Antibody mutations against an archaeal riboflavin kinase

The target is riboflavin kinase from an unclassified Candidatus Bathyarchaeota archaeon. The site is a patch of loops, helices and strand residues, and the binder is an antibody Fv.

Target sequence: MFHYFGEGTLPETLVIKGKVFSGSGEGAKYVKLPWVKKQIAAKCGFTPYPGTLNVRLVEKNFVLKDLAKKVKAVEISSKEGFCRGVCFRAIFKDSTECVIVLPEITGYPDNIVEIVAPVNLREKFGLKDGETVEVKIVLE

Starting Fv: VH: EVQLVESGGGLVQPGGSLRLSCSASGFTFNDNDMHWVRQVPGKGLVWISFTNASGTDTAYADSVRGRFIISRDNAKNTLYLEMNNLRGEDTAVYYCAREEQALRDWGQGTLVTVSS VL: DIQLTQSPDSLAVSLGERATINCKSSQSLYSAWLNANLLNWYQQRPGQPPRLLIHWASNRASGVPDRFSGSGFGTDFTLTITSLQAEDVAIYYCQQEKGRKYTFGQGTKLEIK

A model of the two together, with the target as the first chain:
Amino acid sequence: MFHYFGEGTLPETLVIKGKVFSGSGEGAKYVKLPWVKKQIAAKCGFTPYPGTLNVRLVEKNFVLKDLAKKVKAVEISSKEGFCRGVCFRAIFKDSTECVIVLPEITGYPDNIVEIVAPVNLREKFGLKDGETVEVKIVLE
Amino acid sequence: EVQLVESGGGLVQPGGSLRLSCSASGFTFNDNDMHWVRQVPGKGLVWISFTNASGTDTAYADSVRGRFIISRDNAKNTLYLEMNNLRGEDTAVYYCAREEQALRDWGQGTLVTVSS
Amino acid sequence: DIQLTQSPDSLAVSLGERATINCKSSQSLYSAWLNANLLNWYQQRPGQPPRLLIHWASNRASGVPDRFSGSGFGTDFTLTITSLQAEDVAIYYCQQEKGRKYTFGQGTKLEIK
Repeated sequence: MFHYFGEGTLPETLVIKGKVFSGSGEGAKYVKLPWVKKQIAAKCGFTPYPGTLNVRLVEKNFVLKDLAKKVKAVEISSKEGFCRGVCFRAIFKDSTECVIVLPEITGYPDNIVEIVAPVNLREKFGLKDGETVEVKIVLE
Repeated sequence: EVQLVESGGGLVQPGGSLRLSCSASGFTFNDNDMHWVRQVPGKGLVWISFTNASGTDTAYADSVRGRFIISRDNAKNTLYLEMNNLRGEDTAVYYCAREEQALRDWGQGTLVTVSS
Repeated sequence: DIQLTQSPDSLAVSLGERATINCKSSQSLYSAWLNANLLNWYQQRPGQPPRLLIHWASNRASGVPDRFSGSGFGTDFTLTITSLQAEDVAIYYCQQEKGRKYTFGQGTKLEIK
């Protein structure tokens, strides 16, 4: 299991910034699927809060899809015609281990990040729409 | 067996307030988003509001935003709708609905009448 | 907000015949996340609460007879009722869950000719 907040050598991270916004809830519907929830629990080491935090990136040149070839992303297998997903391990606001979920969809927006955590991040950090947040993607 | 039972409807004057309750049984209440939907007698269905399973996220139709407050008490398996500054146009049957792959389970509704 | 317009507003169909109800959305209801169109169909018989018929355009809910079917993609959707029976007299509503604010179509009243 990965231990970001342990003694010893810290893994390399990539910091991205974005603004919180209210999405359509489609990512939350995806995370609630039983086979998605089970895979996040088994592969990422936490039971996901049944929701996503939507963040619109401020970085112009960052493409999350290209990062999948350079880091150990976690695959979420498809079932019964649902699309596959990829998870990137991350740390939210230097305190909460989470994952960024990227669906394998042609034309998925390059500037949107959906974050899944073991807790409700809006509640934990008192987040409001328009607030700027940082997320550290774990590169190992 | 899933059951949703609305209560708290009645006659109220314009500008008044009313609190609706929806008692839930037959499922794990904390697992589901919950909704209020209303229907003016003889008219169509109008979505009003939802709250997520934990009660931490909500949304409202424009016609009720700022006047109605959705909430839930997961320890009591109860959904609420606090209705303030009521208007004649709020006269309707109010349904409680459970989201489980669409609005799958509905109560029988409670009638709210706003009249002088 | 996403507007849903049903057609026709009402129709009368003979017992045993086929009824077709259309729903048109002001925006695409396709979800790439779910690889599905987020449109649902409900039946409301007189004096009763609504009953779910179809989930996500084409998935029949448990206990709904095979004579009910849904189809469509993007902005155009159809509910089809074959072998119409007297118990099918009701108002039918489409409803979208693509947006945070759900909306319903205005309803289509189905009667027996």

All structures and binding changes here are computed by a model, and none is measured. Numbering is sequential along each chain. Binder residues are marked heavy or light, and unmarked residues are the target's. Each variant builds on the running best, and its mutations carry forward only where stated.

The first variant pairs light Ala32Ile with light Glu97Asp. The alanine rests against Ile105, and the glutamate forms a salt bridge with Lys29. The model suggests that affinity stays about where it was, so the starting design stands. The isoleucine reaches Pro103 as well as Ile105, while the shorter aspartate loses the bridge. A gain and a loss may be cancelling.

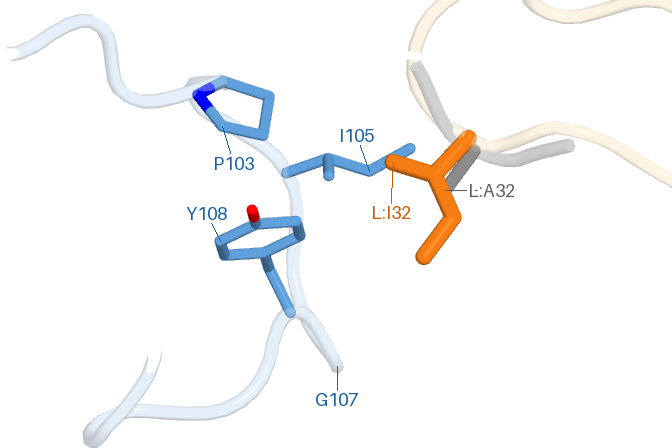
Light Ala32Ile beside Pro103, Ile105, Gly107 and Tyr108, with the old side chain gray, the new one orange and target residues blue. Here and below, any dashes link polar atoms that lie close in one sampled model; the text goes by what most predictions agree on, which may be fewer bonds.

Next come light Ala32Gly, removing the methyl against Ile105, and light Gly99Ser, where the glycine grazes Ser24. The complex is predicted to bind more tightly and becomes the running best. Light Gly32 only brushes Glu26, Cys83 and Ile105, and light Ser99 still just grazes Ser24, so the contacts do not explain the gain.

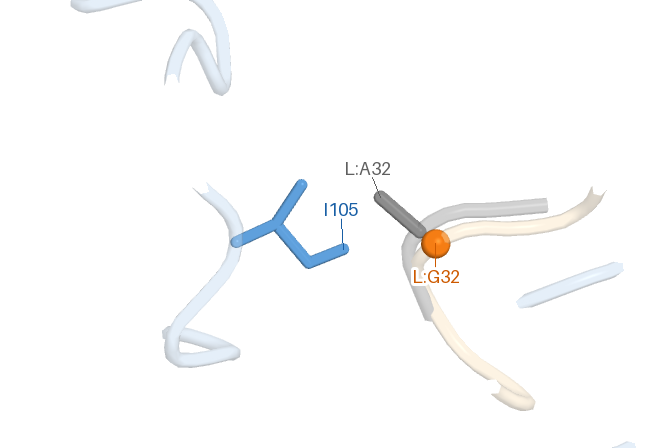
Light Ala32Gly beside Ile105.

Light Leu38Ile changes a residue at the fringe of Glu26 and Lys29, and light Lys98Glu changes one lying against Glu26. With this pair, predicted binding suffers badly. The isoleucine makes no lasting contact, the new glutamate sits near Glu26, and light Tyr102 loses its hydrogen bond to Lys29. Repulsion between the acids is a likely contributor.

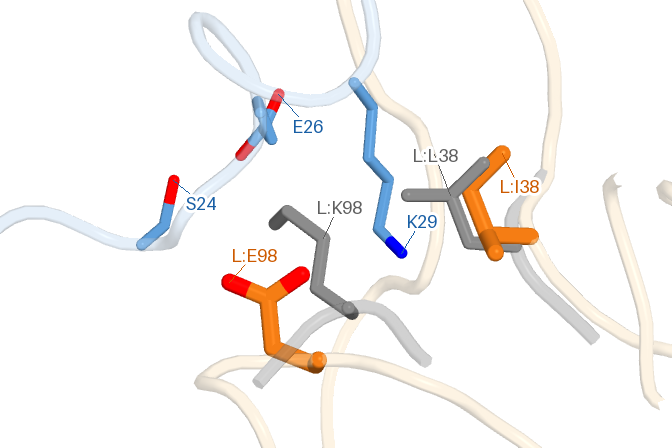
Light Lys98Glu and light Leu38Ile with Ser24, Glu26 and Lys29.

Heavy Thr56Gly comes with light Asn35Ser. The threonine hydrogen-bonds to Asn120 and touches Glu123, while the asparagine bonds to the Gly81 backbone. The model puts affinity higher than before, and both mutations are kept. The glycine makes only glancing contact, but the serine bonds to the backbones of Gly81 and Cys83 and nestles against Phe82. Light Arg100 also gains a backbone-to-backbone bond with Ser24. A small hydroxyl side chain may fit the Gly81 loop better, though either mutation could be responsible.

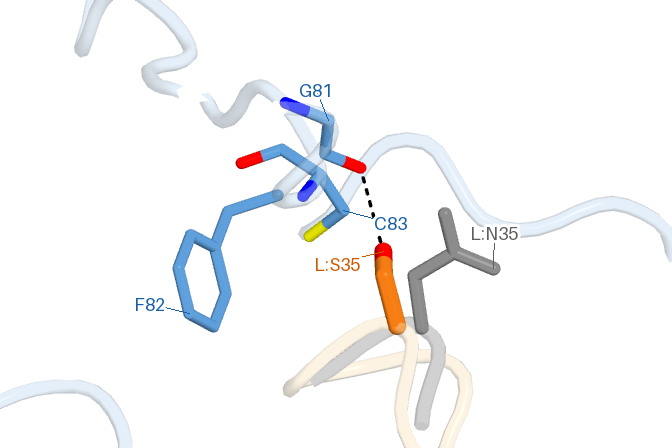
Light Asn35Ser with Gly81, Phe82 and Cys83.

Now take light Leu34Arg with light Arg100Gly. The leucine sits among Lys29, Tyr30 and Leu33, and the arginine lies along Ser24, bonded through its backbone. The complex is expected to bind far less tightly than the running best. The model cannot place the antibody reliably, so there are no new contacts to read. Plausibly, a positive charge is unwelcome on a greasy patch beside Lys29, and glycine may loosen its own loop.

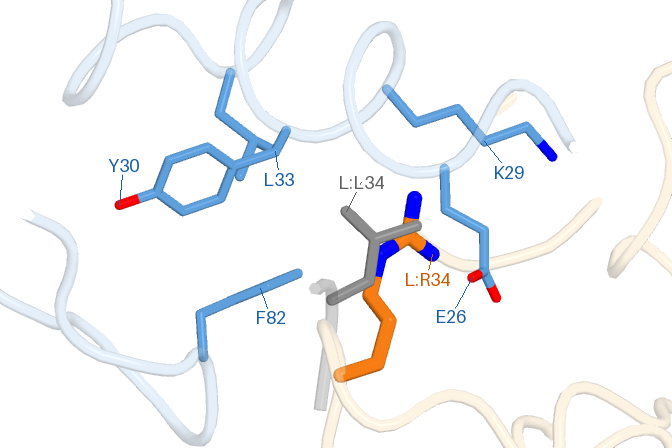
Light Leu34Arg with Glu26, Lys29, Tyr30, Leu33 and Phe82.

Heavy Asn52Asp alters a hydrogen-bond partner of Tyr49, and light Gly32Leu adds bulk where the glycine skims Glu26, Cys83 and Ile105. Here, modelled binding suffers. The aspartate bonds to Tyr49 and Asn120, and the leucine meets Ile105, but the bonds from light Ser35 to Cys83 and light Arg100 to Ser24 disappear. The leucine may nudge the light loops out of position.

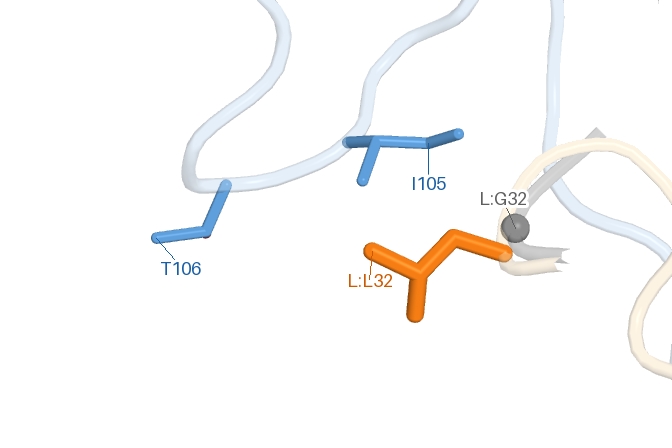
Light Gly32Leu beside Ile105 and Thr106.

Another variant combines light Leu34Pro, Ser35Arg, Glu97Tyr and Tyr102Lys. The leucine covers the Tyr30 patch, the serine holds the Gly81 loop, and the glutamate and tyrosine both bond to Lys29. The model suggests far lower affinity and finds no dependable binding arrangement. Proline may distort the loop, and removing an acid while adding a lysine probably makes the surroundings hostile to Lys29.

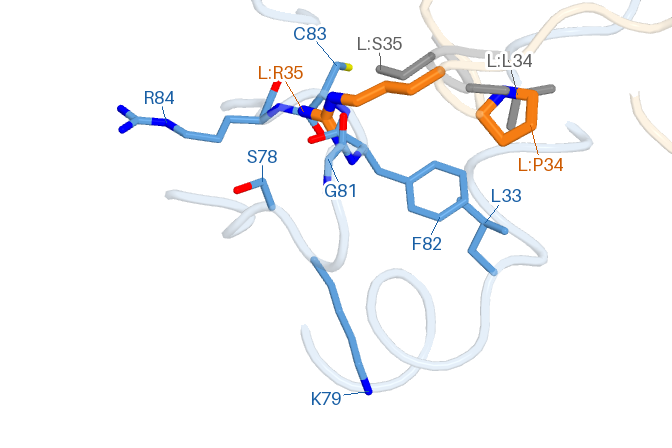
Light Leu34Pro and light Ser35Arg laid onto the earlier design's pose, with target residues including Leu33, Gly81, Phe82 and Cys83.

Heavy Glu99Phe is tried with light Leu34Pro, Arg100Gln and Tyr102Ile. The glutamate and tyrosine bond to Lys29, the leucine covers the Tyr30 patch, and the arginine holds Ser24. This complex is predicted to bind much less tightly. Its geometry is too uncertain to interpret, although the proline and the removal of a salt bridge are reasonable suspects.

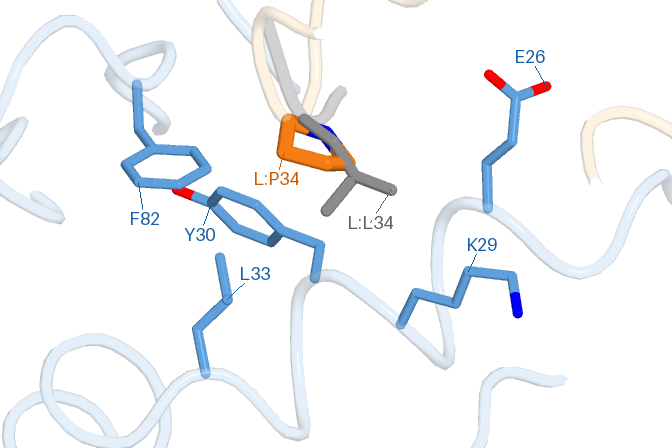
Light Leu34Pro laid onto the earlier design's pose, with Glu26, Lys29, Tyr30, Leu33 and Phe82.

The next set is heavy Met34Leu, Asn52Asp, Ala53Ile and Asp57Ser. Of the old residues, only the asparagine has a steady contact, its bond to Tyr49. With these mutations, predicted binding improves, and all four join the running best. Heavy Asp52 bonds to Tyr49 and Asn120, heavy Ile53 lies against Tyr49 and Pro50, and heavy Ser57 bonds to Asn120. Heavy Ser54 adds a backbone bond to Tyr49, while heavy Leu34 stays out of the interface. The gain probably reflects nonpolar packing and hydrogen bonds working together.

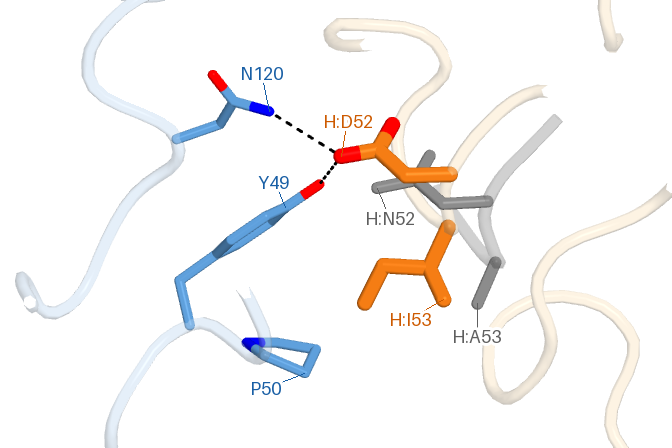
Heavy Asn52Asp and heavy Ala53Ile with Tyr49, Pro50 and Asn120.

Heavy Asp52Ile and heavy Glu99Tyr replace the aspartate bonded to Tyr49 and Asn120 and the glutamate bridged to Lys29. The model suggests that this lowers affinity. The isoleucine has no stable contact, the tyrosine hardly reaches Lys29, and heavy Ser57 loses Asn120. Both positions seem to depend on polar interactions that bulk cannot replace.

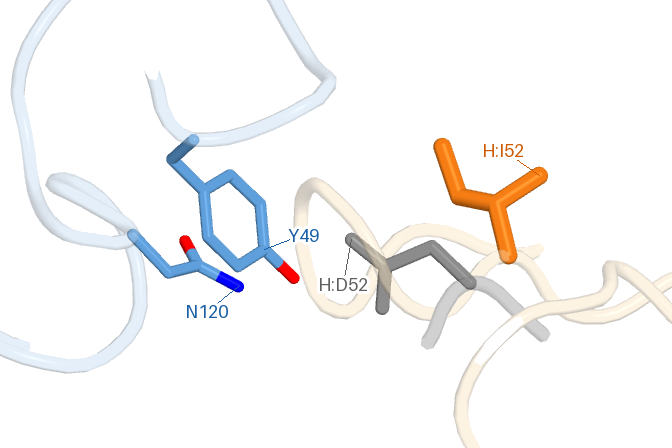
Heavy Asp52Ile with Tyr49 and Asn120.

Light Ser99Gln and light Tyr102Ile change a serine grazing Ser24 and a tyrosine hydrogen-bonded to Lys29. The complex is computed to bind about as tightly as the running best, which stays in place. The glutamine remains peripheral, and the isoleucine loses touch with the target. The tyrosine's bond appears dispensable here, perhaps because the acids still hold Lys29 and light Leu38 now leans against it.

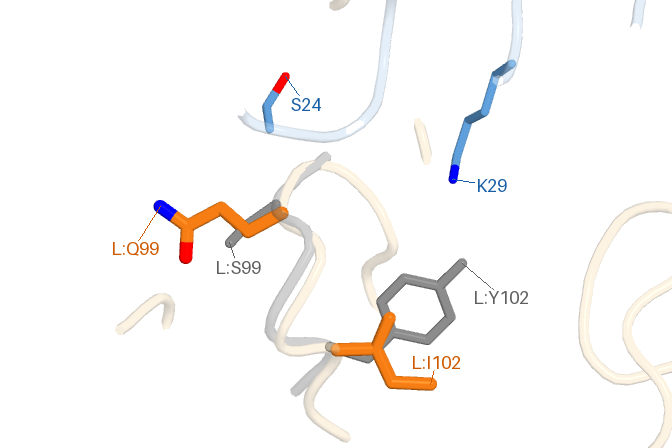
Light Ser99Gln and light Tyr102Ile with Ser24 and Lys29.

Heavy Gly56Asp is paired with light Lys98His. The glycine skirts Asn120, Arg122 and Glu123, and the lysine rests on Glu26. For this pair, predicted binding weakens. The aspartate presses against the like-charged Glu123, the histidine scarcely meets Glu26, and heavy Asp52, Ile53 and Ser54 lose contacts with Asn120 or Tyr49. Repulsion may displace that heavy loop, though losing the lysine could matter too.

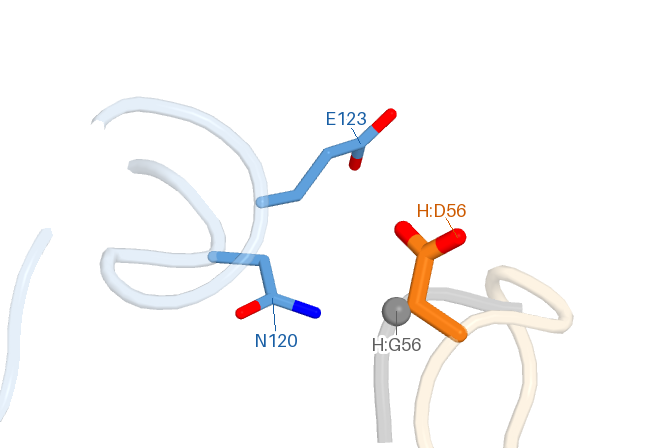
Heavy Gly56Asp with Asn120 and Glu123.

Heavy Asp52Glu comes with light Gly32Asn, Ser35Thr and Ser99Asn. The aspartate bonds to Tyr49 and Asn120, light Ser35 bonds to Gly81 and Cys83, and the others only skim the target. The model puts affinity lower than before. Light Asn32 meets Ile105 and light Asn99 stays marginal, but the glutamate loses the Asn120 bond and the threonine loses the Cys83 bond. Even conservative swaps may upset closely fitted hydrogen bonds.

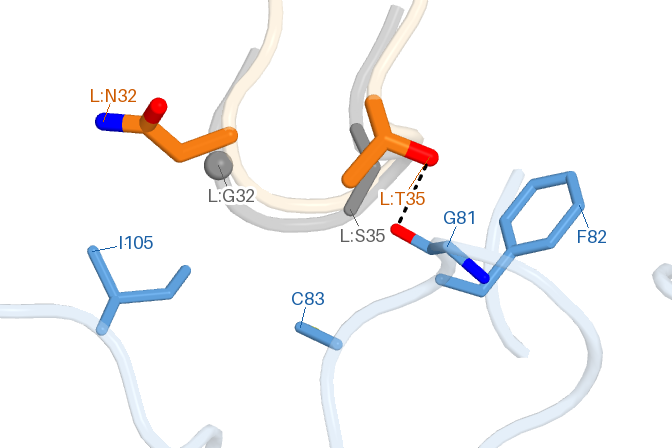
Light Ser35Thr and light Gly32Asn with Gly81, Phe82, Cys83 and Ile105.

Consider light Trp33Arg with light Ser35Asn. The tryptophan is surrounded by Glu26, Gly27, Tyr30, Val101, Pro103, Ile105, Tyr108 and Glu114, and the serine grips the Gly81 loop. The complex is predicted to bind less tightly. The arginine bridges to Glu114 but otherwise keeps only Tyr30 and Ile105, and the asparagine misses Cys83. Light Lys98 gains a bridge to Glu26, yet the new charge pairs apparently cannot repay the lost packing and hydrogen bonding.

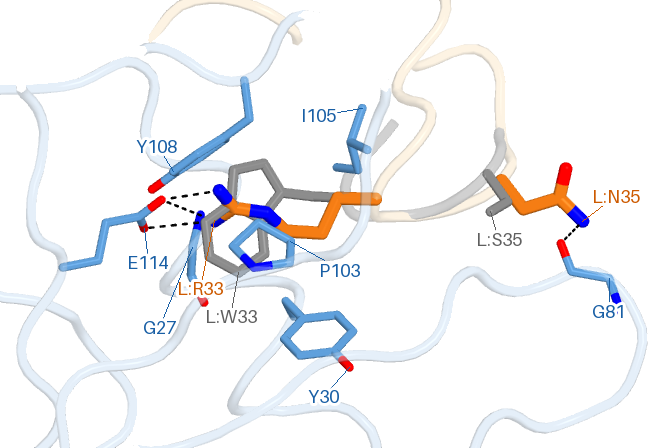
Light Trp33Arg and light Ser35Asn with target residues including Tyr30, Gly81, Ile105 and Glu114.

Heavy Asp33Glu and Ile53Asp are combined with light Leu34Ile and Arg100Lys. In that order, the old residues engage Lys32, Tyr49 with Pro50, the Tyr30 patch, and Ser22 through Ser24. With this set, modelled binding suffers. The glutamate keeps the Lys32 salt bridge, but the new aspartate trades packing for a bond to Tyr49, and heavy Ser54 loses its hold there. Light Ile34 exchanges Leu33 for Phe82, and the lysine merely touches Ser24. Several small losses probably add up.

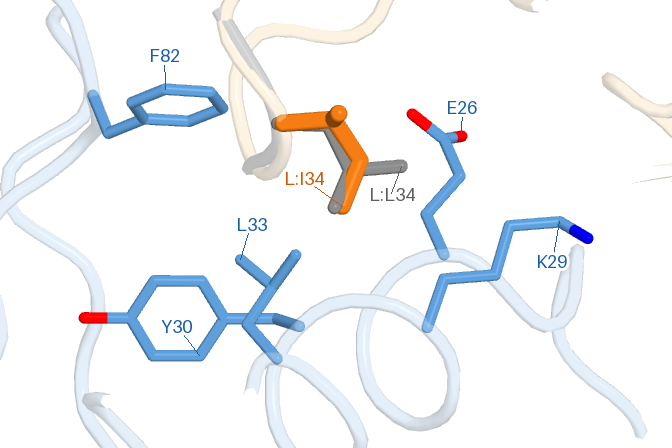
Light Leu34Ile with Glu26, Lys29, Tyr30, Leu33 and Phe82.

The best design overall carries heavy Met34Leu, Asn52Asp, Ala53Ile, Thr56Gly and Asp57Ser, plus light Ala32Gly, Asn35Ser and Gly99Ser. It is predicted to bind far more tightly than the start, and its interface is modelled with confidence.

Final Fv: VH: EVQLVESGGGLVQPGGSLRLSCSASGFTFNDNDLHWVRQVPGKGLVWISFTDISGGSTAYADSVRGRFIISRDNAKNTLYLEMNNLRGEDTAVYYCAREEQALRDWGQGTLVTVSS VL: DIQLTQSPDSLAVSLGERATINCKSSQSLYSGWLSANLLNWYQQRPGQPPRLLIHWASNRASGVPDRFSGSGFGTDFTLTITSLQAEDVAIYYCQQEKSRKYTFGQGTKLEIK

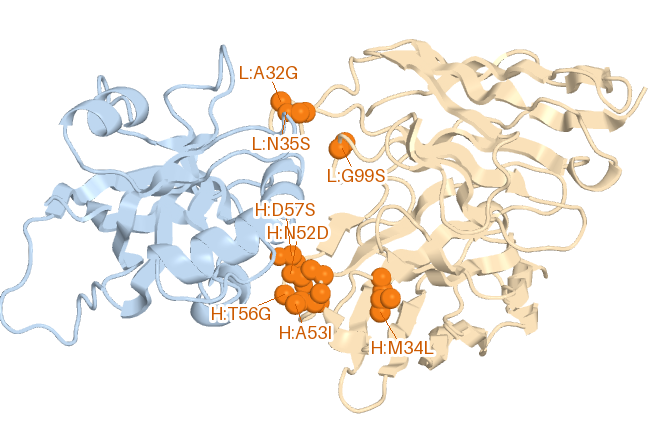
The whole final complex, with the target pale blue, the binder pale orange and side chains that differ from the start as orange spheres.

So what does this target want? Mutations always came in groups, so preferences at single positions are inferences. On the light chain, the predictions favor a large aromatic at 33 for the pocket around Tyr30 and Pro103, leucine at 34 for the adjoining nonpolar patch, and serine at 35 for the Gly81 and Cys83 backbones. Glycine is favored at light 32, where extra packing never came with a net gain, along with lysine at light 98 by Glu26 and arginine at light 100 by Ser24.

On the heavy chain, they favor aspartate at 52, a hydrophobic side chain at 53, glycine at 56 and serines at 54 and 57, all arranged around Tyr49, Pro50 and Asn120. They also favor keeping acids opposite the target's lysines, with heavy Asp33 facing Lys32 and both heavy Glu99 and light Glu97 facing Lys29. They argue against acids beside Glu26 or Glu123, arginine or proline at light 34, and trading well-fitted nonpolar packing for a charge.